Target, an Activator of HSP90 ATPase 1 family protein from Saprospiraceae: MARKQIKLEYIFRASPAIIYTFVTTPECLVRWYCDDVDITGEVYTFIWSNHGEIAYMIDDIEEERVRYKWKNASENEYLEFRIFKADITNETIMEIIDFCDEDEVQETTDLWNTLMVDLKKESGG

Starting design, a 67-residue minibinder: QTLEEFFKTKGFSLSDIIDENLKKMLEKFFKIMMAAPSIEDVSSSHYRFFYIYLFVLKKQVERRRAQ

Predicted starting complex, target first:
């Protein structure tokens, strides 16, 4: 099955620094993304229902870019958050880059939309 | 193992899923996971998506029970 890159965009009332915290810290990640997070150095273990997924975390402070390289994913695939202020509205924008099978784009988008409802709620809007 | 049997181990029933699209996606990913000869042969994204969908389901059920 061909793999597709998807790029999604969400708007938040919270500052970029707050949204960055919500995508990088265990205490915040468990409020919207997963059941638990264990961190050793740059190695993240995300836990859902006792199933663990290992990723290597890389961040880019200038644009507040965070990239999770999944241990089992192909070299070209990752999960990435880009966080910045909108030029005109001064609202926080988060772009999400993810990868999925080409026949799963809508379902993957729907999953992110659902998760973002909780992230918006937990981060103050 | 069937998806219904799996849900029993987590304290859920397939009837707890009101969203037909969520149910279809869980069934799809579960079949992919069960058809693989080993865990290494399943795309990591399908395992991850299945468990994220399960996480979303659990939160929806918890919210309904708390109302």
């Amino acid at each position: 099955m061909a793999r597709k890159q998807i790029k999604l965009e969400y708007i938040f009332r919270a500052s970029p620094a707050i949204i960055y915290t919500f995508v990088t810290t265990p205490e915040c990640l468990v409020r919207w993304y997963c059941d638990d997070v264990d961190i050793t150095g740059e190695v993240y273990t995300f836990i859902w229902s006792n199933h663990g997924e290992i990723a290597y975390m890389i961040d880019d402070i200038e644009e507040e870019r965070v990239r999770y390289k999944w241990k089992n994913a192909s070299e070209n695939e990752y999960l990435e958050f880009r966080i910045f202020k909108a030029d005109i509205t001064n609202e926080t924008i988060m772009e999400i880059i993810d990868f999925c099978d080409e026949d799963e784009v809508q379902e993957t988008t729907d999953l992110w939309n659902t998760l973002m409802v909780d992230l918006k709620k937990e981060s103050g809007g | 193992q069937t998806l219904e049997e799996f849900f029993k181990t987590k304290g859920f029933s397939l009837s707890d899923i009101i969203d037909e699209n969520l149910k279809k996606m869980l069934e799809k990913f579960f079949k992919i996971m069960m058809a693989a000869p080993s865990i290494e042969d399943v795309s990591s994204s399908h395992y991850r998506f299945f468990y994220i969908y399960l996480f979303v389901l659990k939160k929806q059920v918890e919210r309904r029970r708390a109302q």

The site centred on a largely hydrophobic target surface formed by Tyr33, Trp48, Leu111 and Leu115. Around it lay the target's acidic Asp35, Glu53 and Asp118, and an acidic patch including Asp101, Glu104 and Glu107. The binder's third helix made most of the contacts, while its second helix reached the acidic patch. Every structure and binding outcome here came from prediction rather than measurement. Each round was compared with the template, the best design up to that point.

## Round 1: R48K

The binder's Arg48, in the third helix, lay against target Trp48 and Trp70 and formed a salt bridge with Glu53. With lysine there, the design was predicted to bind worse, and the start remained the template. Lys48 still touched Glu53 and Trp70 but lost the salt bridge and the Trp48 contact. Positive charge alone apparently could not replace arginine's flat guanidinium group.

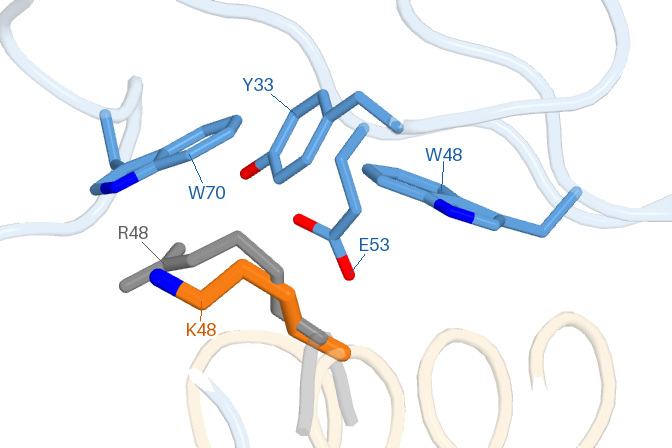
R48K, with the old side chain in gray, the new one in orange, and target Tyr33, Trp48, Glu53 and Trp70 in blue. The close-ups each come from a single predicted structure, whose polar contacts are dashed; the discussion ignores those that don't recur across predictions.

## Round 2: F29Y and V56I

Binder Phe29, in the second helix, rested against target Glu104, and Val56, in the third, against Thr114. The pair of substitutions came out ahead in the prediction and entered the template. Tyr29 hydrogen-bonded to the target's Glu104 and Glu107, while Ile56 reached Leu115 as well as Thr114. A hydroxyl plausibly suited the carboxylates, and a larger aliphatic group the leucine, but this round could not separate their effects.

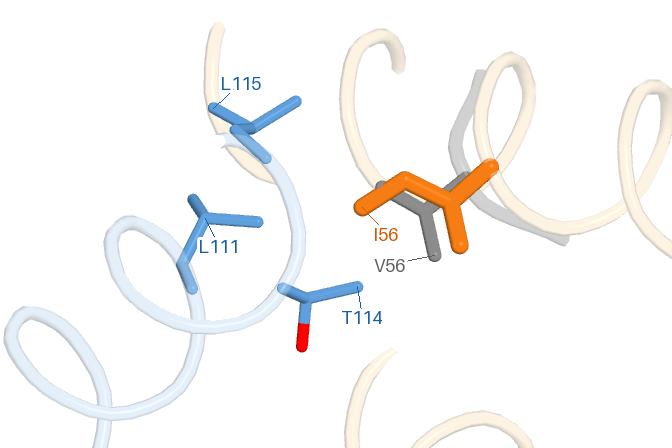
V56I beside target Leu111, Thr114 and Leu115.

## Round 3: F55V

The ring of binder Phe55 sat among target Trp32, Tyr33, Cys34, Asp35 and Trp48. The valine variant was predicted to bind far more weakly and was dropped. Val55 reached only Asp35 and Trp48, and the binder's Tyr29 and Lys58 lost hydrogen bonds to Glu107 and Ser49, respectively. The small side chain probably left an aromatic pocket underfilled.

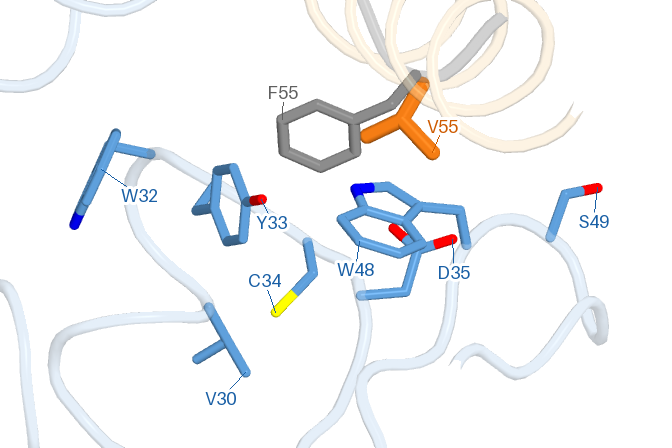
F55V among target residues including Trp32, Tyr33, Cys34, Asp35 and Trp48.

## Round 4: Y51F

Binder Tyr51 leaned on target Trp48 and His51. Removing its hydroxyl was predicted to be neutral, so the template kept tyrosine. Phe51 had the same partners, suggesting that the ring provided the contact.

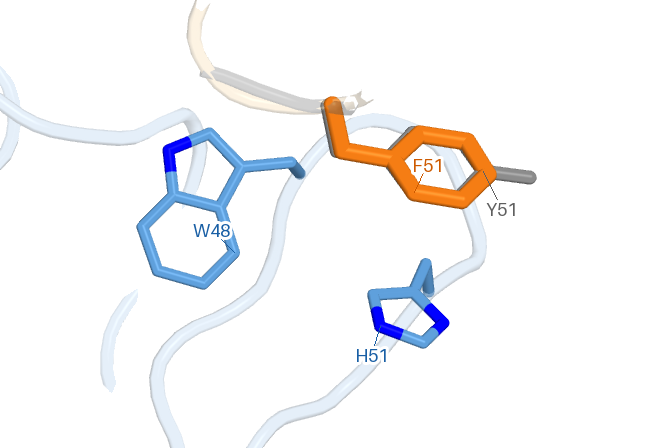
Y51F next to target Trp48 and His51.

## Round 5: H46F

His46, early in the binder's third helix, hydrogen-bonded to target Glu104. Phenylalanine was predicted to destabilize the complex and was not kept. It touched Glu104 without a hydrogen bond, and binder Tyr29 also lost its bond to that residue. Covering a carboxylate while removing its polar partners was the likely cost.

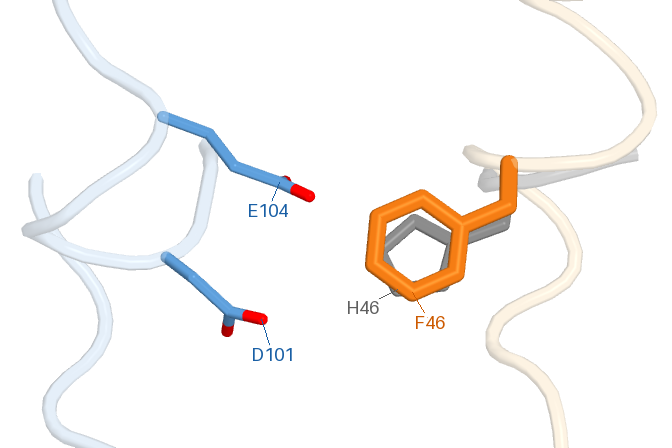
H46F with target Asp101 and Glu104.

## Round 6: Y47V

Binder Tyr47 lay against target His51. The design with valine was predicted to bind better and became the template. Val47 still met His51, and the neighbouring binder His46 settled against target Glu104. A smaller residue may have let the helix seat more comfortably, though the contacts did not clearly explain the gain.

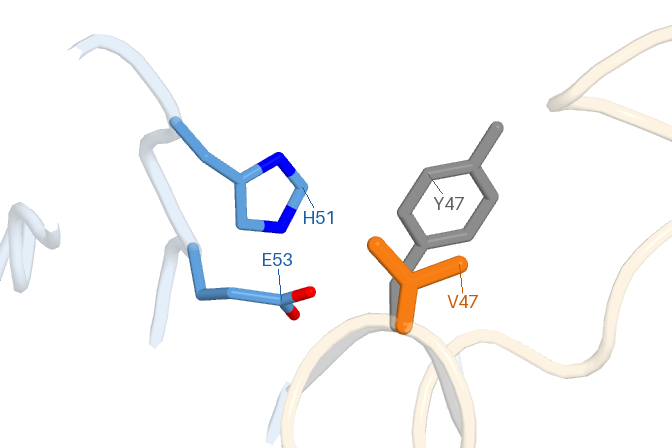
Y47V near target His51 and Glu53.

## Round 7: F49K

In the template, binder Phe49 touched target Leu111, beside the acidic patch. Lysine was predicted to be beneficial and was carried forward. Lys49 formed salt bridges with the target's Glu104 and Glu107 and a hydrogen bond with Thr108, while binder His46 gained a hydrogen bond to Asp101. A flexible, positive side chain seemed to match these surroundings better than a nonpolar ring.

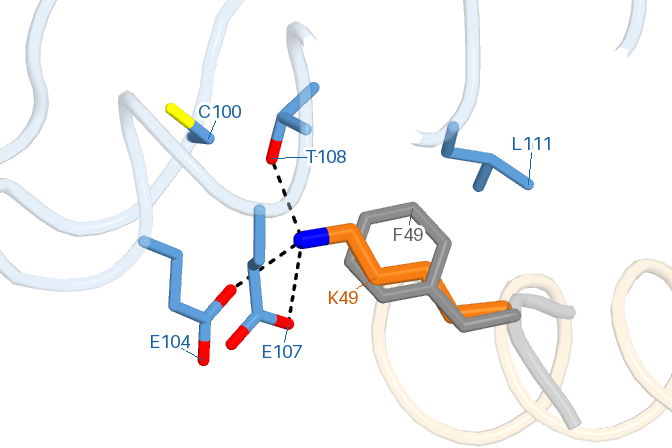
F49K amid target Cys100, Glu104, Glu107, Thr108 and Leu111.

## Round 8: K49E and Y53F

Binder Lys49 engaged target Glu104, Glu107 and Thr108, and Tyr53 rested on Leu111. Together the substitutions came out far behind in the prediction, and neither was retained. Glu49 kept the bond to Thr108 and touched Leu111, but lost the salt bridges and sat near the target's negative Asp98. Phe53 still met Leu111. The charge reversal was the likelier cause, although Y53F was never tested alone.

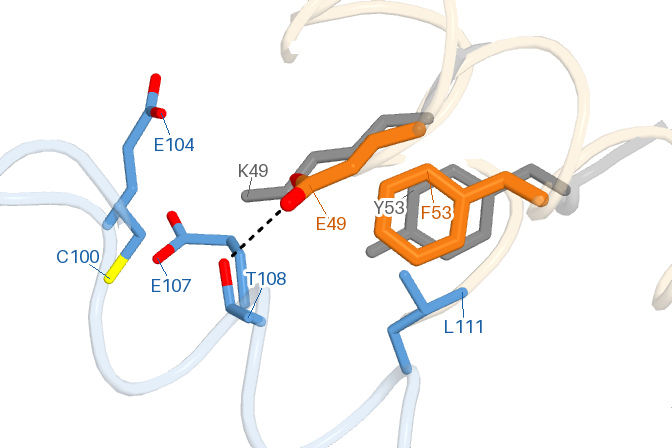
K49E and Y53F with target Cys100, Glu104, Glu107, Thr108 and Leu111.

## Round 9: Y51F and K59R

Binder Tyr51 contacted target Trp48 and His51, whereas Lys59 only grazed Val30 and Arg31. Predicted binding was essentially unchanged, and the template stood. Phe51 kept the ring contacts, and Arg59 added a hydrogen bond to the target's Arg31 backbone and a salt bridge to Asp118. Competition from water may have limited the value of these polar contacts.

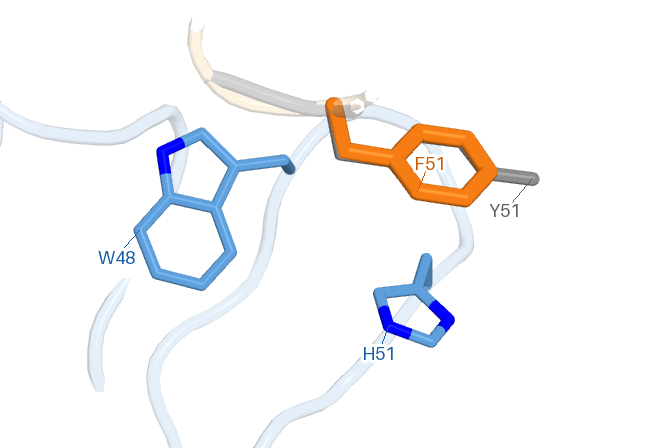
Y51F alongside target Trp48 and His51.

## Round 10: R63K

Near the binder's C-terminus, Arg63 formed a salt bridge with target Asp118 while lying close to the positive Lys121. Lysine came out level in the prediction and was not adopted. It preserved both the attraction and the nearby like charge, which probably left the balance as it was.

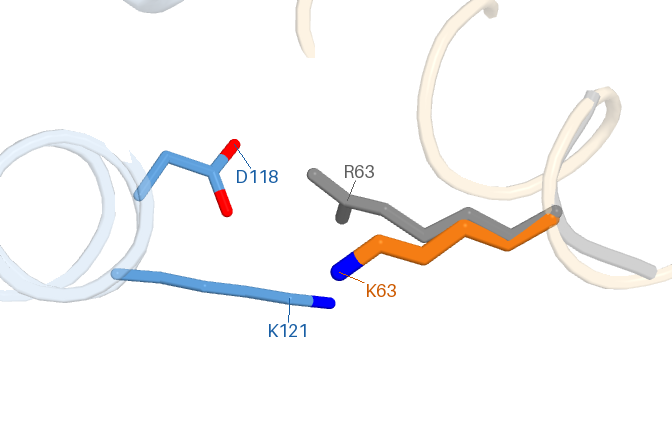
R63K near target Asp118 and Lys121.

## Round 11: V47Q

The template's Val47 touched target His51. Glutamine was predicted to bind about as well, and valine stayed. Gln47 also met His51, suggesting that this position needed neither valine's branching nor a nonpolar side chain.

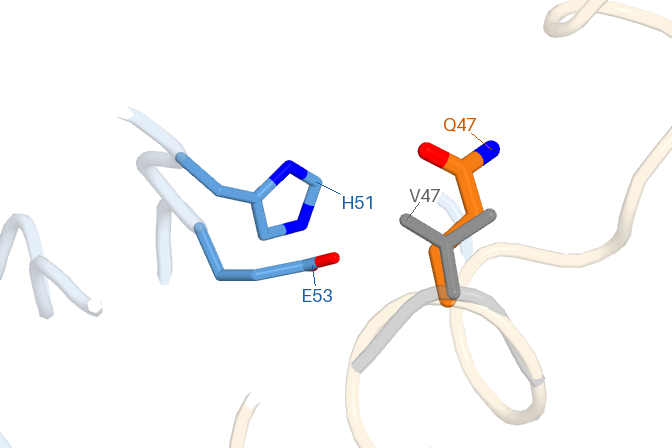
V47Q beside target His51 and Glu53.

## Round 12: R63A

This substitution cut back binder Arg63, which paired with target Asp118 near Lys121. It was predicted to be neutral and left the template unchanged. Ala63 had no lasting contact with the target, while binder Lys59 gained a hydrogen bond to the Arg31 backbone. That bond, or relief from Lys121 repulsion, may have offset the lost salt bridge.

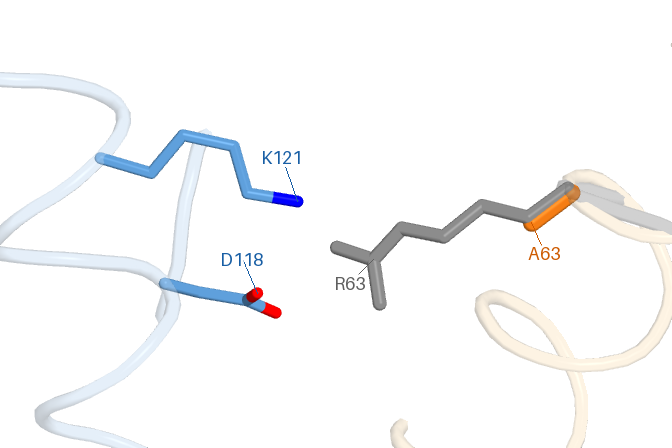
R63A with target Asp118 and Lys121.

## Round 13: L54R

Binder Leu54 only brushed Ser49, in a target loop. Arginine was predicted to be deleterious and was set aside. Arg54 hydrogen-bonded to Ser49, but binder Lys58 lost its own bond there. The substitution thus seemed to trade one donor for another while crowding positive charges on the helix.

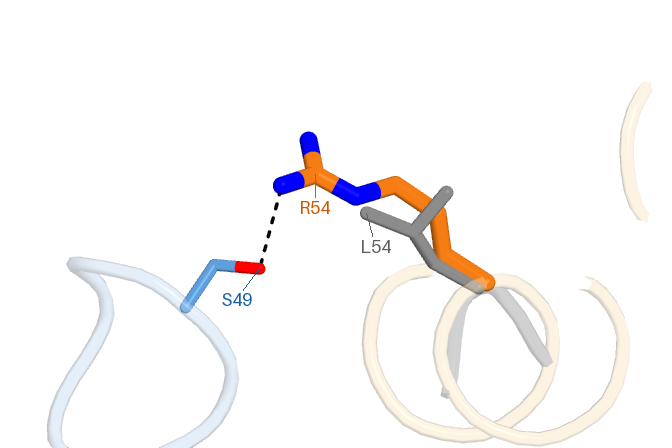
L54R next to target Ser49.

## Round 14: F55I and I56R

Binder Phe55 contacted Trp48 and the target stretch from Trp32 to Asp35, and Ile56 touched Thr114 and Leu115. The double variant was predicted to bind more weakly and went no further. Ile55 reached only Cys34 and Trp48. Arg56 kept its neighbours and formed a salt bridge with Asp118, but the binder's Lys58 and Arg63 lost their salt bridges. Losing the ring probably hurt, as in round 3, though neither substitution was isolated.

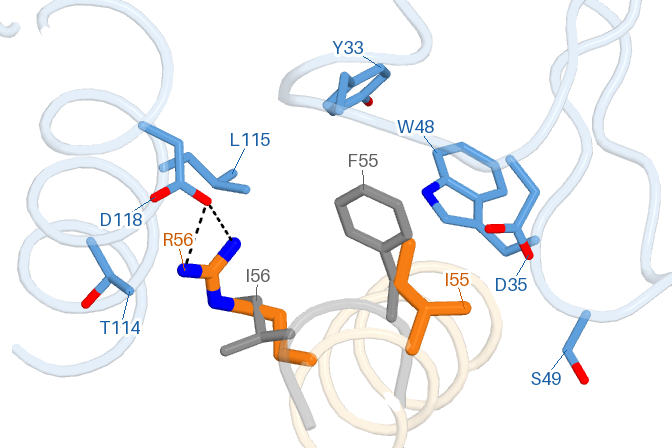
F55I and I56R among target residues including Tyr33, Trp48, Thr114, Leu115 and Asp118.

## Round 15: I56V

Binder Ile56, against target Thr114 and Leu115, was returned to its starting identity. The prediction showed no real difference, so isoleucine remained. Val56 touched only Thr114. The Leu115 contact therefore seemed dispensable, pointing to F29Y as the main contributor in round 2, although the template had since changed.

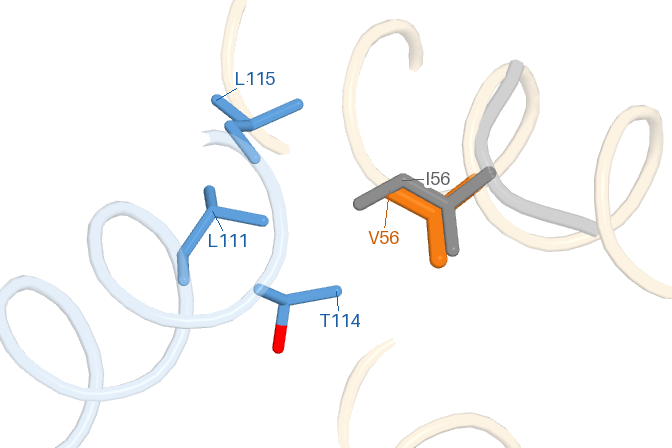
I56V near target Leu111, Thr114 and Leu115.

## Round 16: R48N and K59Q

Binder Arg48 spanned target Trp48, Glu53 and Trp70, while Lys59 made only glancing contact with Val30 and Arg31. This variant came out behind in the prediction and was discarded. Asn48 touched Glu53 without a salt bridge and lost the tryptophans, and Gln59 scarcely reached Arg31 and Asp118. Given round 1, losing arginine was the more plausible cause, but K59Q could have contributed.

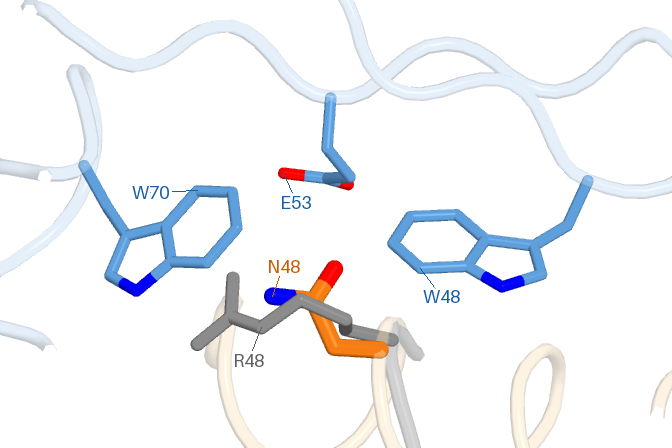
R48N with target Trp48, Glu53 and Trp70.

## The final design and the target's preferences

The best design was the template from round 7, carrying F29Y, Y47V, F49K and V56I. It was predicted to bind far better than the start, and its interface was modelled with confidence.

Final sequence: QTLEEFFKTKGFSLSDIIDENLKKMLEKYFKIMMAAPSIEDVSSSHVRKFYIYLFILKKQVERRRAQ

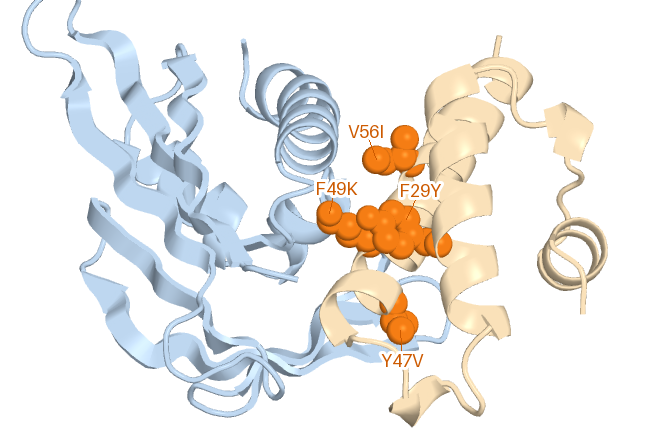
The final complex, with the target in pale blue, the binder in pale orange and the side chains that differ from the start as orange spheres.

The predictions favored a binder with a large ring at position 55, set against the target's Tyr33 and Trp48, and arginine at 48 to span Glu53 and the nearby tryptophans. Binder Ile52 also lay on the hydrophobic centre but was never varied. Facing the acidic patch, they favored hydrogen-bond donors and positive charge, supplied by the binder's Tyr29, His46 and Lys49.

Other binder positions allowed more freedom. Valine or glutamine served at 47, where tyrosine did less well, as did tyrosine or phenylalanine at 51 and valine or isoleucine at 56. Salt bridges from 59 or 63 to target Asp118 made little predicted difference. The choices to avoid were smaller aliphatic residues at 55, shorter side chains at 48, phenylalanine at 46, arginine at 54 and, probably, negative charge at 49.